# Fitting an antibody Fv to a helix and loop of ribonuclease T1

A surface rich in glycine, alanine and serine gives an antibody few side chains to grip, and its exposed backbone groups give up water when they are covered. That was the problem at this site on ribonuclease T1 from leotiomyceta, where the end of a helix bearing a glutamine and an arginine runs into a loop of mostly small residues.

Target sequence: MQFKALIVSLLAVAAQAAPASPNEERSAIEKRATTCGSTYYTTAQVNAAANAACQHVRAGTQAGSSNYPHRYNNYEGFNFKASGPWQEFPLRSSGVYTGGSPGADRVIINGNCAIAGQITHTGASGNAFVGCSGTTLG

Starting Fv: VH: EVQLVQSGAEVKKPGSSVKVSCKASGGTISNRALSWVRQAPGQGLEWMGAIVQIKEYINYAQKFQGRVTITADESTSTAYMELSSLRSEDTAVYYCARGSNKTLAFEYWGQGTLVTVSS VL: NFMLTQPHSVSESPGKTVTISCTRSSGSIDSKNLQWYQQRPGSAPTTVIYEGSKRPSGVPDRFSGSIDSSSNSASLTISGLKTEDEADYYCQSYDFTTPQFIFGGGTKLTVL

Modelled complex:
Amino acid sequence: MQFKALIVSLLAVAAQAAPASPNEERSAIEKRATTCGSTYYTTAQVNAAANAACQHVRAGTQAGSSNYPHRYNNYEGFNFKASGPWQEFPLRSSGVYTGGSPGADRVIINGNCAIAGQITHTGASGNAFVGCSGTTLG
Amino acid sequence: EVQLVQSGAEVKKPGSSVKVSCKASGGTISNRALSWVRQAPGQGLEWMGAIVQIKEYINYAQKFQGRVTITADESTSTAYMELSSLRSEDTAVYYCARGSNKTLAFEYWGQGTLVTVSS
Amino acid sequence: NFMLTQPHSVSESPGKTVTISCTRSSGSIDSKNLQWYQQRPGSAPTTVIYEGSKRPSGVPDRFSGSIDSSSNSASLTISGLKTEDEADYYCQSYDFTTPQFIFGGGTKLTVL
């Protein structure tokens, strides 16, 4: 993991030797913002939650007394942006989750700490999930 | 109560490989960071790498990248560390250590495995 | 990444108090991210302080830990020194950026 590839990066896929242009970087950042039910999350909020999840995965820890992050199996069949296996972590408008009630919203990351999507219990039956904006069923 | 029991001492020649095992009893290793830490004679503790098996995450210290392989077998609750291309400087006691899910501390340590690399 | 620097050795008489320092080279020291281990000769390390100041069950309360933000350092303090406290002591943190676990260089405590 290069220096925090909190990579908003458009890695080798871009066939470019040079860094991404400011417009491409901004566009990638904006695409991480999402709405779960009626709750809007900025790219910064999504990235902060994903980074916290990543830190826990790499350290082998969980937030507070919770079981987060833990494996998400994708039984719902979401078409995620990153390959599995995945981990789910609470996404909260009040700040980065550190324990307590997880709320309805989640960020999903994989083992390389890439953001795979955002999902929510809001608008779903029982303990099921539906996608937040930008996360679709396949 | 978790106990970590490591394989016995080994004497190796330069250029060979060693594989040290670490078996957990009374608990699991899959949902915690399981680290390998070595200590050369008269020297300090040196972290080599860790596995978090249930998250399918492995990380190595840069110094050992390319020479160390850490694996685990959940069915036997056993982790392994293999160090290749051994040199005399690799003579050390090798410890496994299990992290906590709540803190960044190593809660349990194996008894250590002395690996001696000499011609 | 960062380094944790400890004195190479400290000594003190039985019944007295000793303090072992651990200074972090870059980034702010954080109590949630600072542990201390004792290693007696021939033995594996054991945790004596975690999260800056907390003691595991079985560790005597004469072992205490503290954080000083202004010097970016942690201290392990052992009061009422006993001969069995003669050991090597290591501080440890996790570096979230590399990522890796970092140990200090260790401090040999001699009880004279």
């Amino acid at each position: 993991m290069q220096f925090k590839a909190l990579i908003v990066s458009l890695l080798a896929v871009a066939a470019q030797a040079a860094p991404a242009s400011p417009n491409e970087e901004r566009s990638a950042i904006e695409k991480r913002a999402t709405t779960c039910g009626s709750t809007y999350y900025t790219t910064a909020q999504v990235n902060a939650a994903a980074n916290a999840a990543c830190q826990h995965v790499r350290a082998g820890t969980q937030a507070g007394s919770s079981n987060y992050p833990h494996r998400y199996n994708n039984y719902e069949g979401f078409n995620f942006k990153a390959s599995g296996p995945w981990q789910e972590f609470p996404l909260r408008s009040s700040g980065v989750y550190t324990g307590g009630s997880p709320g309805a919203d989640r960020v999903i990351i994989n083992g390389n700490c890439a953001i795979a999507g955002q999902i929510t219990h809001t608008g779903a039956s029982g303990n099921a999930f539906v996608g937040c904006s930008g996360t679709t069923l396949g | 109560e978790v106990q970590l029991v490591q394989s016995g001492a080994e004497v190796k020649k330069p250029g060979s490989s060693v594989k040290v095992s670490c078996k957990a009893s009374g608990g699991t290793i899959s949902n915690r960071a399981l680290s390998w830490v070595r200590q050369a004679p008269g020297q300090g503790l040196e972290w080599m790498g860790a596995i978090v098996q249930i998250k399918e995450y492995i990380n190595y210290a840069q110094k050992f990248q390319g020479r160390v392989t850490i694996t685990a077998d959940e069915s036997t609750s056993t982790a392994y560390m293999e160090l290749s291309s051994l040199r005399s400087e690799d003579t050390a006691v090798y410890y496994c250590a299990r992290g906590s899910n709540k803190t960044l501390a190593f809660e349990y340590w194996g008894q250590g495995t002395l690996v001696t690399v000499s011609s | 990444n960062f380094m944790l620097t400890q004195p190479h050795s400290v000594s003190e008489s039985p019944g007295k108090t000793v303090t072992i320092s651990c200074t972090r080279s870059s980034g702010s020291i954080d109590s949630k991210n600072l542990q201390w281990y004792q290693q007696r000769p021939g033995s594996a390390p054991t945790t004596v302080i975690y999260e800056g100041s907390k003691r595991p069950s079985g560790v005597p309360d004469r072992f205490s830990g503290s954080i000083d933000s202004s010097s970016n350092s942690a201290s392990l303090t052992i009061s009422g020194l006993k001969t069995e406290d003669e050991a090597d002591y290591y501080c440890q943190s996790y570096d979230f950026t590399t990522p890796q676990f970092i140990f200090g260089g260790g401090t040999k405590l001699t009880v004279l």

All structures and binding outcomes described here were computed rather than measured. Residues are numbered sequentially along each chain, not by an antibody convention.

In the starting model, the target helix lay against both antibody chains. Light-chain F96 rested on target Q55, and light-chain Y94 lay against target A59 while hydrogen bonding to the backbone of target R58. Heavy-chain Y57 and light-chain P99 both leaned on that arginine.

The target loop was held by the heavy chain. Heavy-chain V52 covered target G60, heavy-chain N101 hydrogen bonded to target Q62, and heavy-chain K102 reached the backbone of target G64 and S65. Elsewhere, heavy-chain K55 met target V57, Q87 and the P69 backbone, while heavy-chain E56 touched target P85 and formed a salt bridge with target R71. Each variant was built on and compared with the working design, meaning the best one up to that point.

## Heavy-chain K102T

Predicted binding was severely impaired in the K102T variant. The lysine, in CDR-H3, had lain against target S65 and donated hydrogen bonds to the backbone of target G64 and S65. Threonine is short and branched, and probably could not span that distance, although the variant gave no reliable complex in which to check. The lysine stayed.

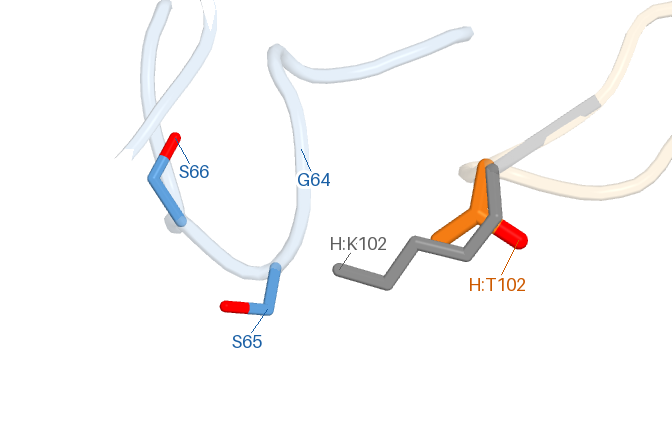
Heavy-chain K102T laid onto the earlier design's pose, with the old side chain gray, the new one orange, and target G64, S65 and S66 blue. Only one of the repeated predictions is pictured each time, with dashes for its possible hydrogen bonds; the text follows the consensus of the predictions, so the two can differ.

## Heavy-chain S100G

S100G made a far worse predicted binder and was dropped. This CDR-H3 serine had only grazed target G60 and T61, so lost contacts hardly explain the result, and the variant could not be placed with confidence. Glycine frees the backbone, and it may have loosened the turn presenting heavy-chain N101 and K102.

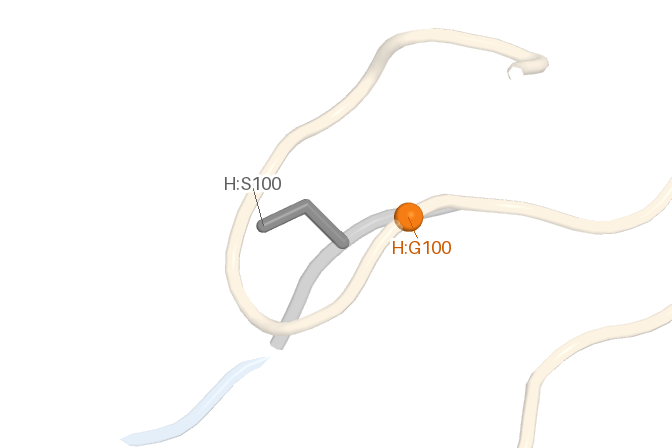
Heavy-chain S100G, with no target residue near enough to be drawn.

## Heavy-chain Y57W

After Y57W, the Fv was expected to bind more loosely. The CDR-H2 tyrosine had rested against target R58, a common pairing of an aromatic ring with arginine. Tryptophan offers similar chemistry, but the variant's position on the target was uncertain. Its larger ring may have fitted the space poorly, and the tyrosine was kept.

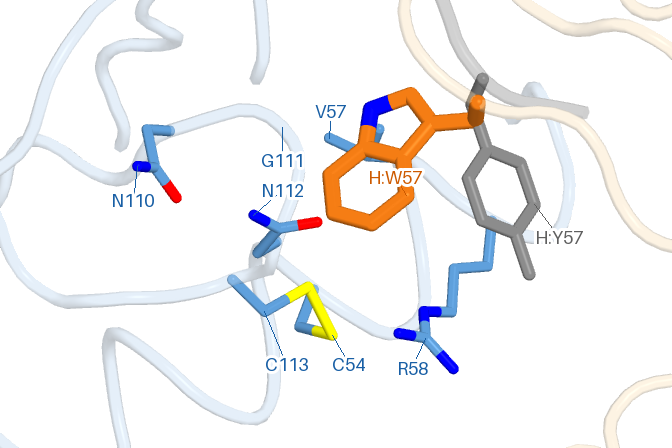
Heavy-chain Y57W with nearby target residues, including V57, R58 and G111.

## Heavy-chain Y57P/light-chain F96W

The Y57P/F96W variant showed a large loss of predicted affinity. Both original rings had touched the helix, heavy-chain Y57 at target R58 and light-chain F96, in CDR-L3, at target Q55. No dependable arrangement emerged for their replacements. Proline removes an aromatic face and restricts the backbone, while tryptophan adds bulk, so either or both could have been responsible. Neither was carried forward.

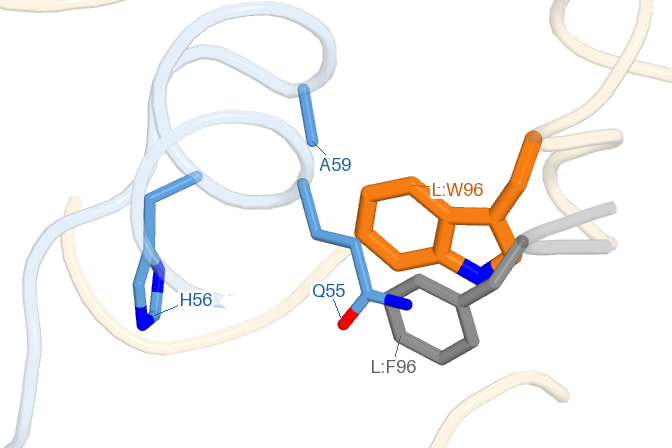
Light-chain F96W beside target Q55, H56 and A59.

## Light-chain F101W

Relative to the working design, F101W was predicted to favor complex formation strongly. The CDR-L3 phenylalanine had scarcely reached target A59, whereas tryptophan packed against it. Alanine projects very little from a helix, and the larger ring plausibly closed a gap over its methyl group.

The Fv also shifted, and light-chain Y94 lost its hydrogen bond to the target R58 backbone, evidently an affordable cost. This variant became the working design.

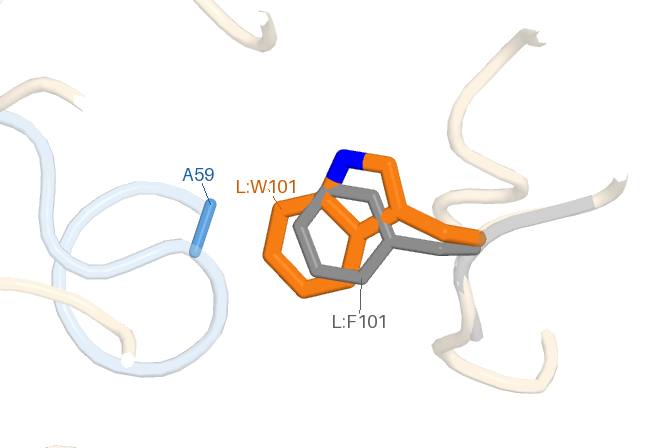
Light-chain F101W at target A59, with the old binder laid onto the new pose.

## Heavy-chain N101R

In predicted binding, the N101R variant was essentially unchanged. Arginine preserved the main-chain hydrogen bond between this CDR-H3 position and target Q62, and added side-chain hydrogen bonding and packing with the same glutamine. However, the pose moved and heavy-chain K102 lost its bond to the target G64 backbone. The gain and loss may have cancelled, and the working design kept its asparagine.

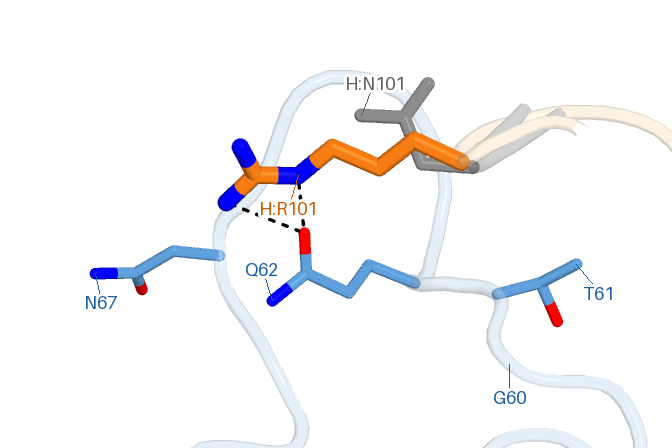
Heavy-chain N101R with target G60, T61, Q62 and N67.

## Heavy-chain K102S

K102S gave a worse binder in the prediction and was set aside. In the working design, lysine lay along target G64 and S65 and hydrogen bonded to the G64 backbone. Serine, in a shifted complex, merely brushed that glycine. Together with the threonine result, this suggested that a hydrogen bond donor was of little use here without the length to reach the loop, though loss of the positive charge may also have mattered.

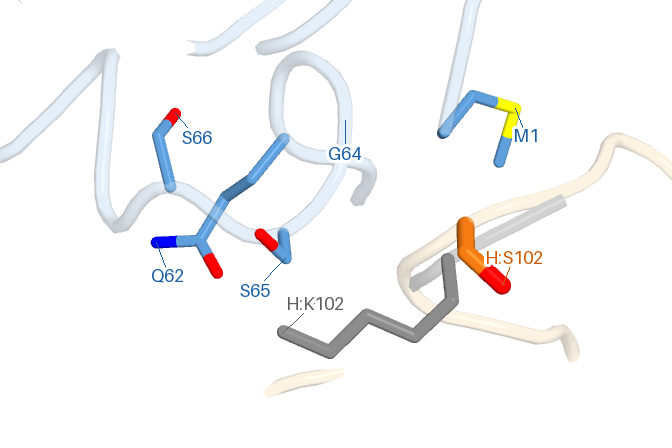
Heavy-chain K102S with target residues including Q62, G64, S65 and S66.

## Heavy-chain Y57W on the light-chain W101 background

With Y57W in this newer background, the Fv was predicted to bind much more loosely. Tryptophan lay against target R58 as tyrosine had, but the binder moved on the target. The retained contact does not account for so large a loss. Perhaps accommodating the wider ring disturbed the fit elsewhere. Tyrosine again stayed.

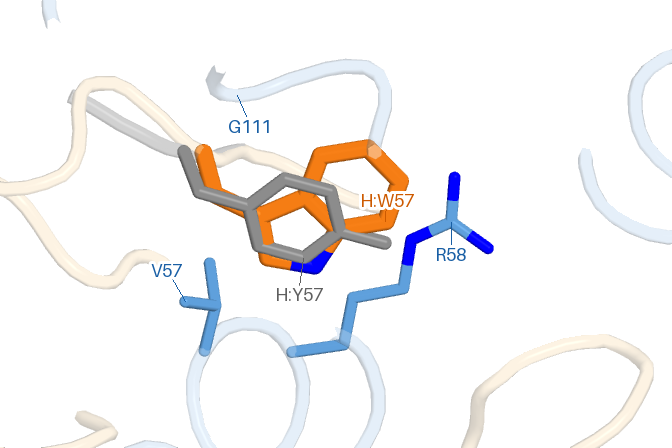
Heavy-chain Y57W near target V57, R58 and G111.

## Heavy-chain A33Y

A33Y brought a steep drop in predicted affinity and was not retained. The CDR-H1 alanine had made glancing contact with target A59 and G60, where the helix gives way to the loop. The tyrosine variant yielded no trustworthy pose. A likely reading is that the two proteins approached too closely here to admit a ring, so a light contact need not mean spare room.

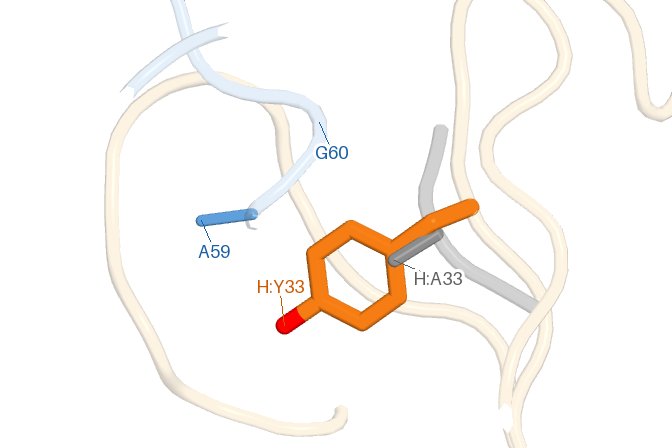
Heavy-chain A33Y laid onto the earlier design's pose, with target A59 and G60.

## Light-chain T98R

Compared with the working design, T98R left predicted complex formation about where it was. Neither threonine nor arginine at this CDR-L3 position made a consistent contact with the target, although the pose shifted. The added charge apparently found no lasting partner, and threonine remained.

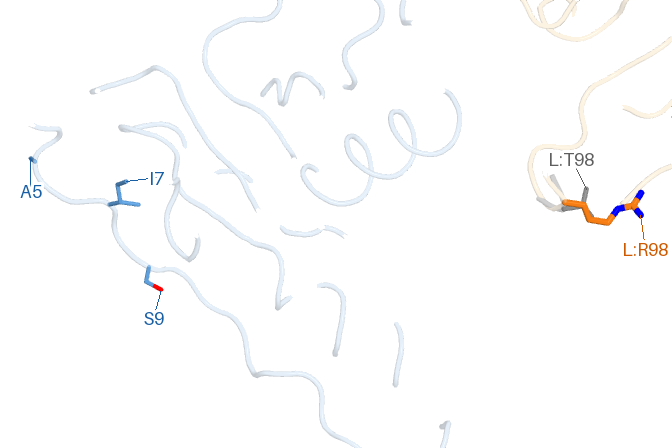
Light-chain T98R with target A5, I7 and S9.

## Heavy-chain R32H

Modelled binding improved in the R32H variant. Both arginine and histidine at this CDR-H1 position only skimmed target G60, so direct contacts do not explain the gain. The Fv settled differently, and a smaller, mostly neutral side chain may have eased its approach. The mutation joined light-chain F101W in the working design.

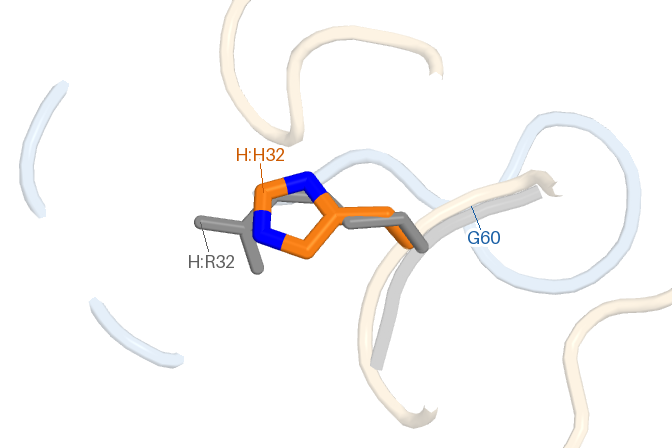
Heavy-chain R32H beside target G60.

## Light-chain P99N

P99N produced a better predicted binder. The CDR-L3 proline had offered target R58 only packing. Asparagine kept that contact and hydrogen bonded to both target Q55 and R58. An amide can donate and accept hydrogen bonds, which probably suited this polar face of the helix. Across the interface, heavy-chain K102 also gained packing against target G64. The mutation was carried forward.

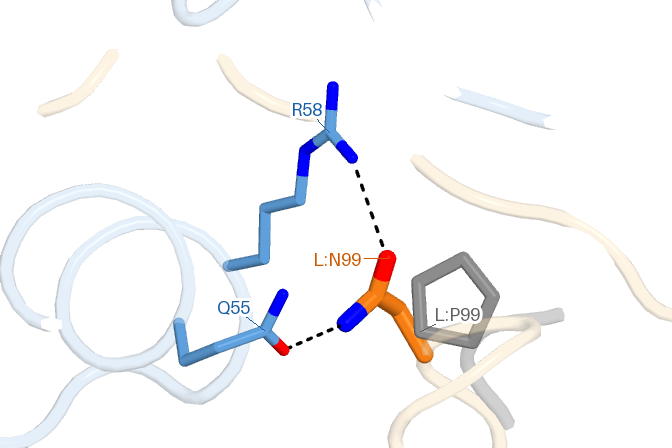
Light-chain P99N with target Q55 and R58, the old binder laid onto the new pose.

## Heavy-chain N101R/K102R

After N101R/K102R, the Fv was expected to bind more tightly. Heavy-chain R101 retained the main-chain bond to target Q62 and added side-chain hydrogen bonding to it. At heavy-chain 102, lysine had been bonding to the backbone of target G64 and S66 and resting on G64. Arginine kept those interactions and extended both the bonding and the packing to target S65.

A guanidinium group spreads its donors over a broad edge, a plausible match for a run of backbone carbonyls. The earlier neutral result for N101R hints that K102R mattered, but the background had changed and K102R was never tested alone. The gain therefore belonged to the pair, and both entered the working design.

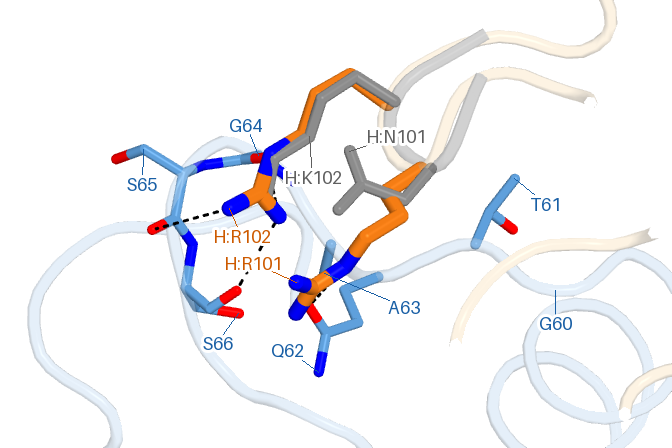
Heavy-chain N101R/K102R along target residues G60 through S66.

## Light-chain F96Y

The F96Y variant came out roughly level in predicted affinity. Tyrosine rested on target Q55 just as phenylalanine had, and its hydroxyl picked up no hydrogen bond to the target. The shared ring seemed to supply what this contact needed, and phenylalanine was kept.

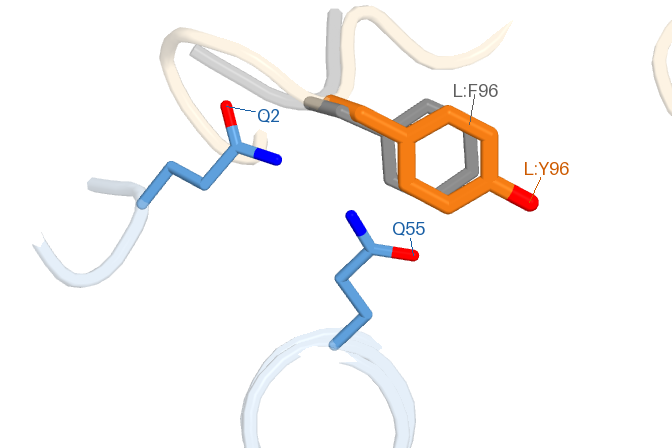
Light-chain F96Y with target Q2 and Q55.

## Light-chain Y94K

Against the working design, Y94K was predicted to disfavor complex formation. This CDR-L3 tyrosine had lain against target A59, and lysine exchanged that contact for a hydrogen bond to the target R58 backbone. The pose shifted, light-chain W101 came away from target A59, and light-chain N99 lost its bonds to target Q55 and R58. The ring probably helped seat its whole loop against the helix, and it was retained.

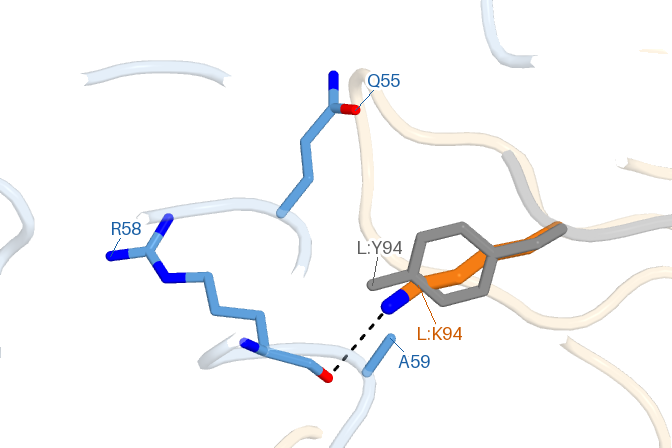
Light-chain Y94K with target Q55, R58 and A59, the old binder laid onto the new pose.

## The resulting design

The best design combined heavy-chain R32H/N101R/K102R with light-chain P99N/F101W. Its predicted binding was far better than that of the starting Fv, and its interface was modelled with confidence.

Final Fv: VH: EVQLVQSGAEVKKPGSSVKVSCKASGGTISNHALSWVRQAPGQGLEWMGAIVQIKEYINYAQKFQGRVTITADESTSTAYMELSSLRSEDTAVYYCARGSRRTLAFEYWGQGTLVTVSS VL: NFMLTQPHSVSESPGKTVTISCTRSSGSIDSKNLQWYQQRPGSAPTTVIYEGSKRPSGVPDRFSGSIDSSSNSASLTISGLKTEDEADYYCQSYDFTTNQWIFGGGTKLTVL

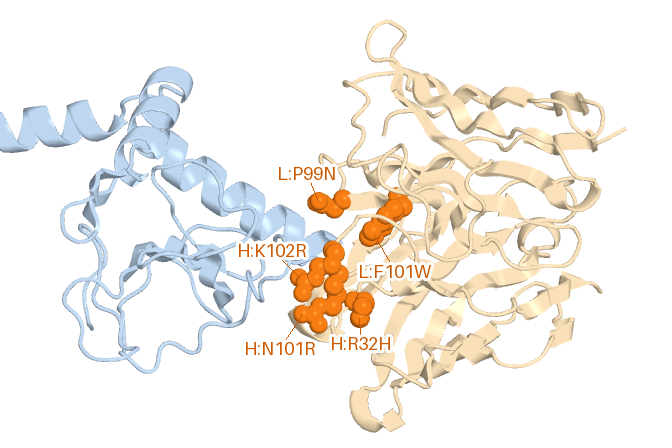
The whole final complex, with the target pale blue, the binder pale orange, and side chains that differ from the start as orange spheres.

## What this target wants from a binder

At the helix, the predictions favored aromatic packing with a well-placed polar partner. Light-chain Y94 and W101 covered target A59, phenylalanine or tyrosine at light-chain 96 met target Q55, and heavy-chain Y57 lay against target R58. Among these rings, the amide of light-chain N99 engaged target Q55 and R58.

At the loop, they favored long, positively charged hydrogen bond donors. Heavy-chain 102 appeared to need the reach of lysine or arginine to engage the backbone of target G64 to S66, and the best combination placed arginine both there and at heavy-chain 101, beside target Q62. Heavy-chain V52 and K55 were in contact in both the starting and final models, though neither was varied. Histidine was preferred to arginine at heavy-chain 32, for reasons the contacts left unclear.

The predictions argued against short side chains at heavy-chain 102, glycine at heavy-chain 100, a bulky ring at heavy-chain 33 and tryptophan at heavy-chain 57. They also disfavored lysine at light-chain 94, where a new hydrogen bond came at the expense of the surrounding fit.